User: The target is an EndoU domain-containing protein from Hydrogenophaga, possibly just one domain of it: MLKDNRFDMDHVLEGEINAKGKATGYHAELAADGEARIKPGAEISYNANGTYEAPVQIWDADKGKWVDKARESTFFPPSWSQARTEYEVSEAFKNKLPAPNGGWEGTSPSGIKMKFFWDSTNQRTTFYPLGGEQ

The starting design is an 86-residue minibinder: SEALEEYLEEAGMEPYREDFERVSEIVAELRDTLSEEEFDRAIKALYEELLAEDGNPEFVRAMLLQGFLGFGFDEDEFERVSELLQ

Computed backbone of the complex, before any changes:
């Protein structure tokens, strides 16, 4: 089984620059000091399940610049607090099933489907929400 | 790896464990030695080779993508390769 419930909340909430210099993560717009942001002027697409998608940038402090994420992020509903997000993610994880294309998928009490992976490098569970896939 | 073993057990794919492990090792070597563009071409070629041998595209995609769980997760790599193998 994936190692316990040590979720990579920093990846999801703040995003990160990986070892190859690529921007990853950032799937929740919570009221935190911005090391990550939706690209200024970006078009935002809203999904029927309450999630939304947008292009994002992550601040690379070592290089003093914003780095564009290669693909848009799918975000948890904008009304969710961090505490609600953690609750919903924890519930989806408890009920996750192996996905046909790899990893695991679970559905939260609010009906939001999520993808889960084990990050063996950082020894944490990585996750993000999935948009409307019907 | 431990995550790969758990995936196989939960998915009922234990009989294919050695195949998944072999593919995971190949993918890891390609990832470590090739540029991103060369890796993408190699993964697509490997997909076509495995599909020609076993015929089930969902199974072959699972085998290739679960290789990332065997040595490390990278959200960018997973999504990029998933699109490549669609």
């Amino acid at each position: 089984m994936l190692k316990d419930n040590r979720f990579d909340m920093d990846h999801v909430l703040e995003g990160e620059i990986n070892a190859k210099g690529k921007a990853t993560g950032y799937h929740a717009e919570l009221a935190a000091d911005g090391e990550a942001r939706i690209k200024p002027g970006a078009e935002i697409s809203y999904n029927a399940n309450g999630t939304y998608e947008a292009p994002v940038q992550i601040w690379d402090a070592d290089k003093g610049k914003w780095v564009d994420k290669a693909r848009e992020s799918t975000f948890f509903p904008p009304s969710w607090s961090q505490a609600r997000t953690e609750y919903e993610v924890s519930e989806a994880f408890k009920n996750k099933l192996p996905a046909p294309n790899g990893g695991w998928e679970g559905t939260s009490p609010s009906g939001i489907k999520m993808k889960f992976f084990w990050d063996s490098t950082n020894q944490r569970t990585t996750f993000y929400p999935l948009g409307g896939e019907q | 790896s431990e995550a790969l073993e758990e995936y196989l057990e939960e998915a009922g794919m234990e009989p294919y464990r050695e195949d998944f492990e072999r593919v995971s090792e190949i993918v890891a070597e390609l990832r470590d030695t090739l540029s991103e563009e060369e890796f993408d071409r190699a993964i697509k070629a490997l997909y076509e080779e495995l599909l020609a041998e076993d015929g089930n595209p969902e199974f072959v995609r699972a085998m290739l993508l679960q290789g990332f769980l065997g040595f490390g997760f990278d959200e960018d790599e997973f999504e990029r390769v998933s699109e490549l193998l669609q």

How does it sit?

Reply: All structures and effects here come from computed predictions, not measurements. The binder's first helix lies against target Pro98 and Trp104, and its fourth against target Asn101, Gly102 and Phe117. On its fifth, Phe78 rests on target Lys115 and Phe117, while acidic side chains reach target Lys22, Lys69 and Arg71.

User: What would you anticipate from changing the binder with Asp74→Ser, Phe78→Gln and Ser82→Asp?

Reply: A large decline in predicted binding. Asp74 originally hydrogen-bonds to target Asn18, Phe78 supplies an aromatic contact, and Ser82 has no steady partner. The new design cannot be placed confidently, and the three effects cannot be separated.

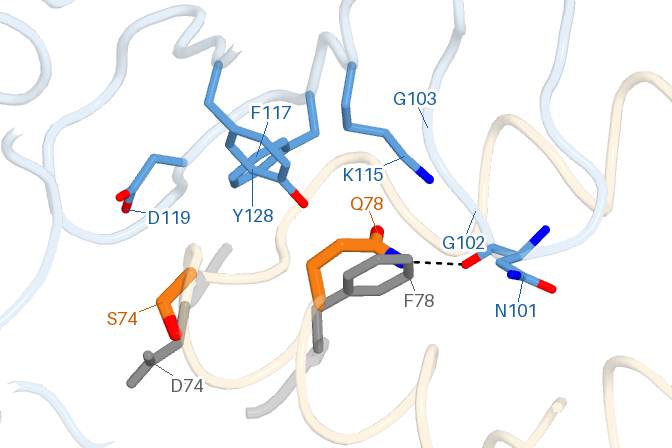
Phe78→Gln and Asp74→Ser near target Lys115, Phe117 and Asp119, with old side chains gray, new ones orange and target residues blue. Each close-up shows one of several predicted models, with close polar atoms joined by dashes; a bond that most other predictions lack is treated as absent in the text.

User: Is Glu10→Leu with Leu65→Met and Phe78→Tyr better, worse or the same?

Reply: Worse, by prediction. Leu10 still touches target Pro98 but cannot make glutamate's hydrogen bond to target Trp104. Met65 keeps the contact with target Asn101. Tyr78 hydrogen-bonds to target Lys115 but leaves Phe117. Hydrogen bonds from binder Tyr7 and Glu75 also disappear, so the losses may outweigh the one new bond.

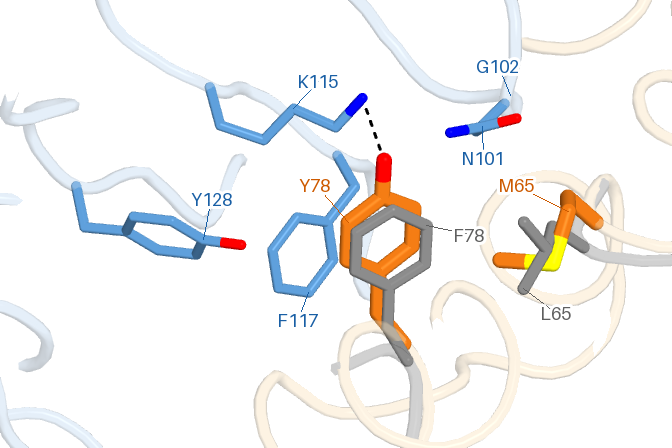
Phe78→Tyr and Leu65→Met, with target Asn101, Lys115 and Phe117.

User: Which way does binding move with Asp76→Asn and Glu79→Asp?

Reply: Downward, as modelled. Asp76 forms salt bridges with target Lys22 and Arg71, while Glu79 lies against that arginine and hydrogen-bonds to target Tyr128. Removing one charge and shortening the other side chain plausibly weakens this network, though the new arrangement is too uncertain to tell.

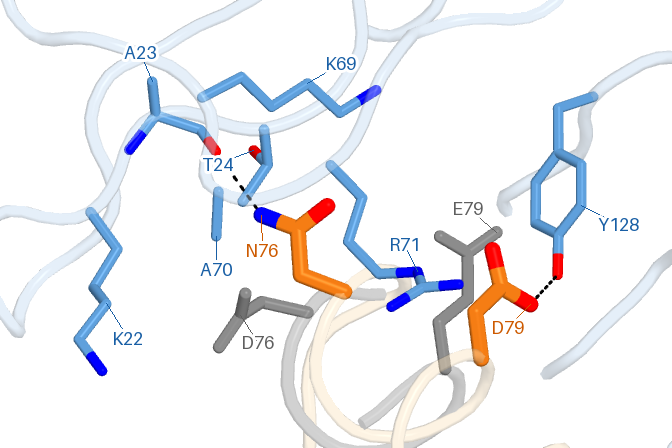
Asp76→Asn and Glu79→Asp, with target Lys22, Arg71 and Tyr128.

User: What would you expect from Ala11→Glu?

Reply: A predicted decline. Ala11 sits against target Pro98, and no reliable pose emerges with glutamate. A longer, charged side chain probably fits poorly against that nonpolar ring.

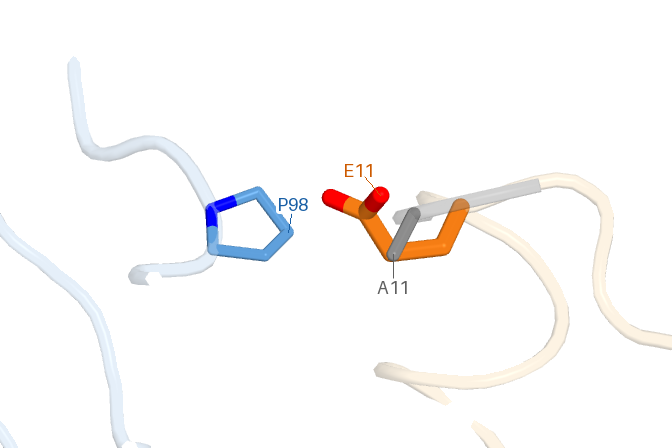
Ala11→Glu beside target Pro98.

User: How does Arg80→Tyr compare with the best design so far, still the starting one?

Reply: It is predicted to be worse. Arg80 lies near target Lys22, a like charge, while tyrosine only grazes target Arg71. Binder Asp76 gains contact with target Lys69 but loses its salt bridge to Lys22, which may offset any relief from repulsion.

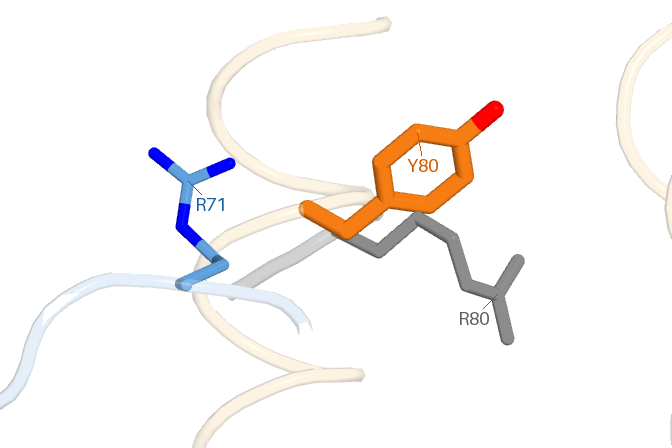
Arg80→Tyr near target Arg71.

User: Where do Glu10→Ala, Leu69→Ile and Ser82→Asp take binding?

Reply: Upward, in the prediction. Ala10 gives up the hydrogen bond to target Trp104 but nestles against both it and Pro98. Residue 69 keeps target Phe117 and trades Trp104 for Gly102. Asp82 hydrogen-bonds to target Asn101, where serine had no steady contact. Binder Glu36 and Asp76 lose their salt bridges to target Lys22. No single change can take the credit, and all three carry forward as the best design so far.

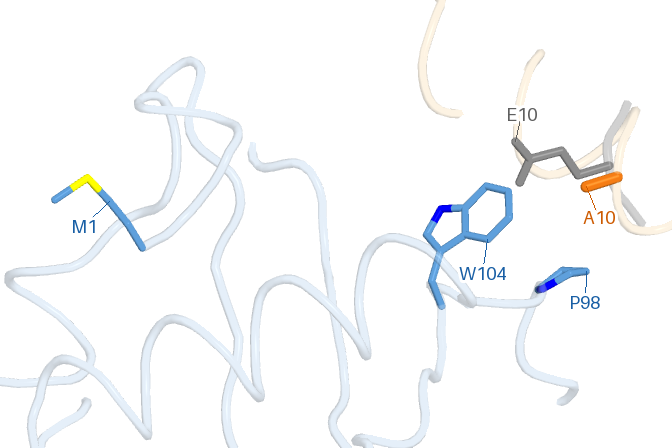
Glu10→Ala beside target Pro98 and Trp104.

User: What do you anticipate from Phe78→Gln alone on that design?

Reply: A steep decline in computed binding. Phe78 here touches target Asn101, Lys115 and Phe117, and with glutamine the binder has no dependable placement. A flexible polar side chain likely cannot replace the broad nonpolar face of the ring.

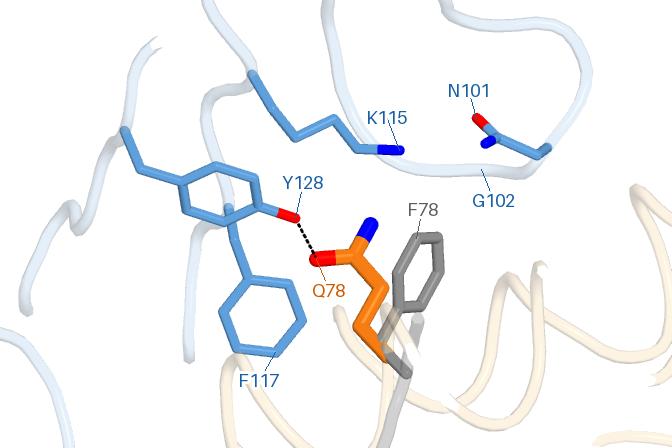
Phe78→Gln, with target Asn101, Lys115 and Phe117.

User: Is Arg80→Asp better, worse or the same?

Reply: Far worse, as predicted. Arginine only brushes target Arg71 in this design, whereas aspartate forms a salt bridge with it. Binder Glu75, however, loses a hydrogen bond to the backbone of target Gly25. The contacts do not explain so large a drop.

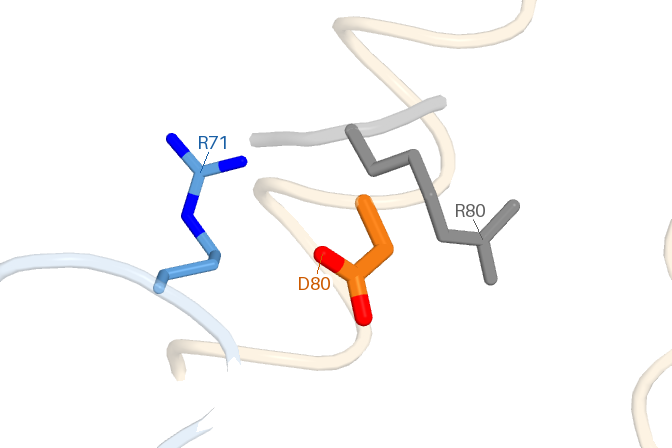
Arg80→Asp near target Arg71.

User: Which direction does binding go with Leu4→Ile and Asp74→Ser?

Reply: Sharply downward, as modelled. Neither version of residue 4 steadily touches the target. Asp74 lightly contacts target Asn18, Lys22 and Thr24, and serine retains only Thr24. Losing a negative charge near the lysine may matter, but an effect from residue 4 cannot be excluded.

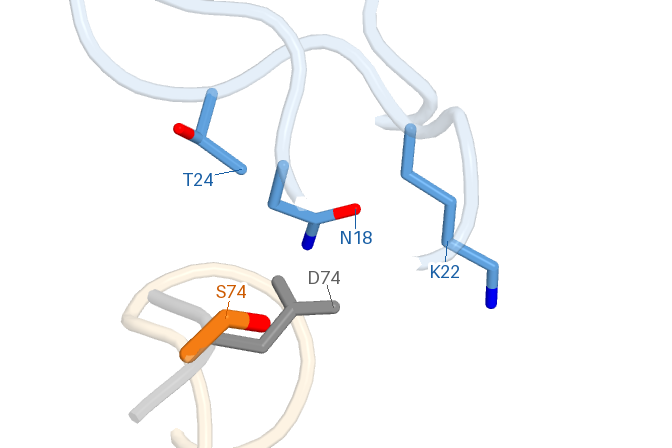
Asp74→Ser, with target Asn18, Lys22 and Thr24.

User: What would you expect of Phe71→Thr?

Reply: A predicted improvement. Neither side chain has a steady target partner in this design, so contacts offer no explanation. Thr71 joins the best design so far.

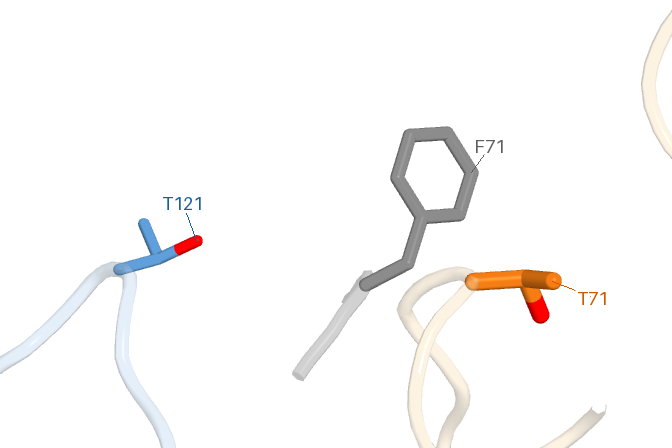
Phe71→Thr near target Thr121.

User: How does Glu79→Tyr compare with that?

Reply: It is predicted to be much worse. Tyrosine lies against target Arg71 and Tyr128 but loses glutamate's hydrogen bond to Tyr128, along with the negative charge beside the arginine. Binder Glu75 and Glu77 also lose polar contacts. This site seems to need more than bulk.

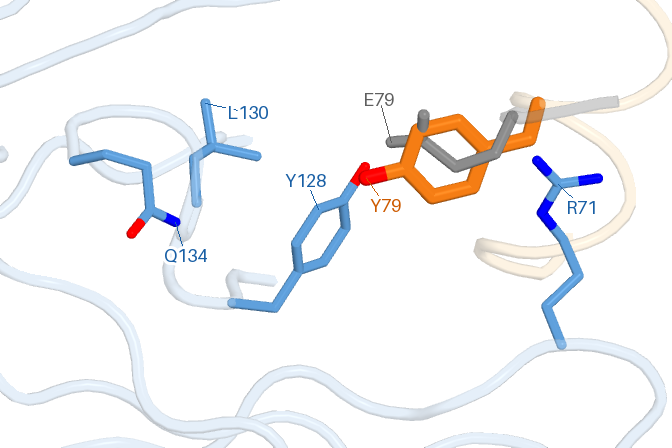
Glu79→Tyr, with target Arg71 and Tyr128.

User: Which way does Met13→Tyr move binding?

Reply: Upward, by prediction. This loop position has no steady target contact before or after, but binder Asp76 gains a salt bridge with target Lys69, so the effect may be indirect. Tyr13 is kept in the best design so far.

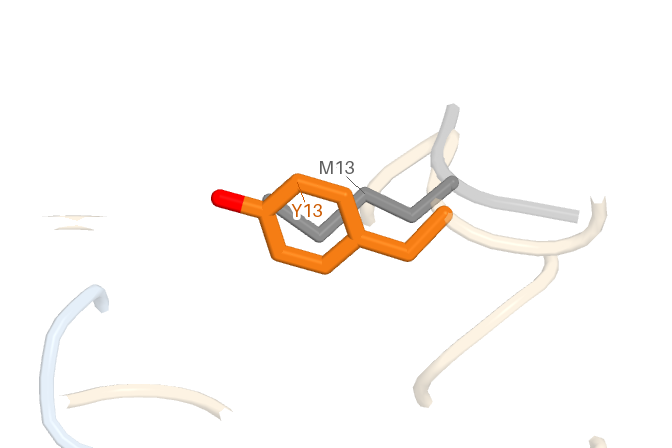
Met13→Tyr, with no target residue close enough to draw.

User: What do you anticipate from Phe78→Gln now?

Reply: A large predicted decline. Glutamine keeps target Phe117 but loses Asn101 and Lys115. Binder Glu75 and Asp76 also lose their contacts with target Lys69, suggesting that the ring helps seat the whole fifth helix.

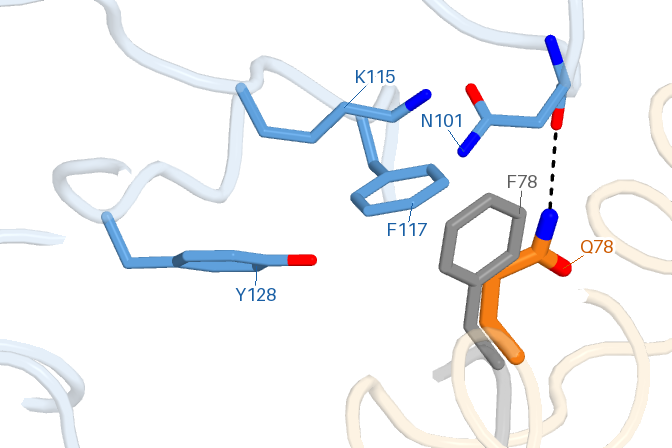
Phe78→Gln, with target Asn101, Lys115, Phe117 and Tyr128.

User: Is Ala10→Val with Arg31→Asn and Leu65→Gly better, worse or the same?

Reply: Far worse, as computed. Val10 keeps target Pro98 and Trp104, and Asn31 replaces a like-charge encounter with target Lys20 with a hydrogen bond. Gly65 hardly reaches target Asn101, which leucine rested on, and binder Gln66 loses its hydrogen bond to the backbone of target Gly103. Glycine tends to destabilize helices, making it a plausible but unproven cause.

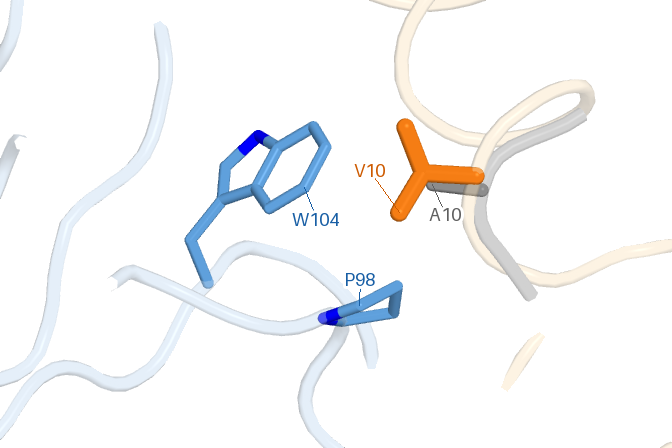
Ala10→Val beside target Pro98 and Trp104.

User: Where do Phe68→Ile and Gly70→Ala take binding?

Reply: Upward, as modelled. Residue 68 has no steady target contact either way, and Ala70 newly grazes target Ser120. Binder Phe73 gains contact with target Thr126, though Asp76 loses its salt bridge to target Lys69. Alanine may steady the fourth helix, but the pair's effects are not separated. Both enter the best design so far.

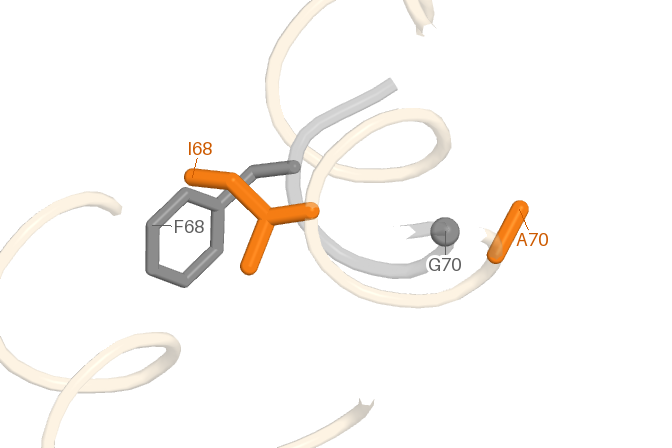
Gly70→Ala and Phe68→Ile, with no target residue close enough to draw.

User: What would you expect from Leu64→Ile?

Reply: Essentially no change in predicted binding. Neither of these similar side chains steadily touches the target. Binder Asp76 picks up contacts with target Lys69 and Ala70 to no clear benefit, and Leu64 stays.

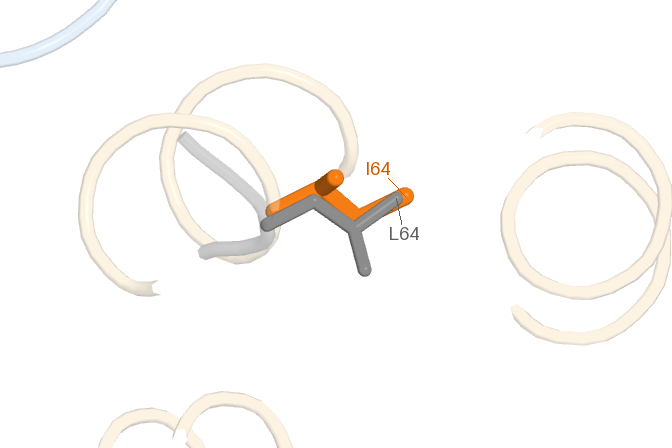
Leu64→Ile, with no target residue close enough to draw.

User: Which design is best overall?

Reply: The one carrying Glu10→Ala, Met13→Tyr, Phe68→Ile, Leu69→Ile, Gly70→Ala, Phe71→Thr and Ser82→Asp. It has a confidently modelled interface and is predicted to bind far better than the start: SEALEEYLEAAGYEPYREDFERVSEIVAELRDTLSEEEFDRAIKALYEELLAEDGNPEFVRAMLLQGIIATGFDEDEFERVDELLQ

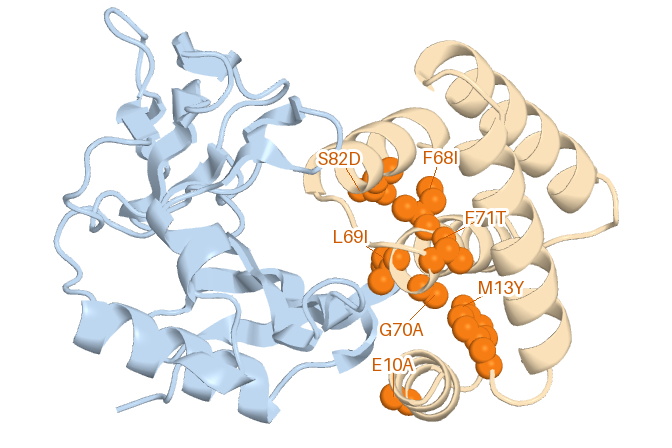
The final complex, with the target pale blue, the binder pale orange and side chains that differ from the start as orange spheres.

User: What does this target want from a binder?

Reply: The predictions favor an aromatic anchor among acidic side chains. Binder Phe78 covers target Asn101, Lys115 and Phe117, with Ile69 and Phe73 also meeting Phe117. Binder Glu75, Asp76, Glu79 and Glu83 face target Lys22, Lys69 and Arg71, with Glu75 hydrogen-bonding to target His11 and His27, and Glu79 to Tyr128. Binder Asp74 and Asp82 bond to target Asn18 and Asn101, respectively. Against target Pro98, the favored design places Tyr7 and small alanines at 10 and 11.

The predictions disfavor glutamine at binder position 78, tyrosine at 79, glutamate at 11, and tyrosine or aspartate at 80. Serine at 74 and glycine at 65 are suspect, though seen only alongside other changes. An added salt bridge does not guarantee a predicted gain, and positions without steady target contact, such as 13 and 71, can still matter.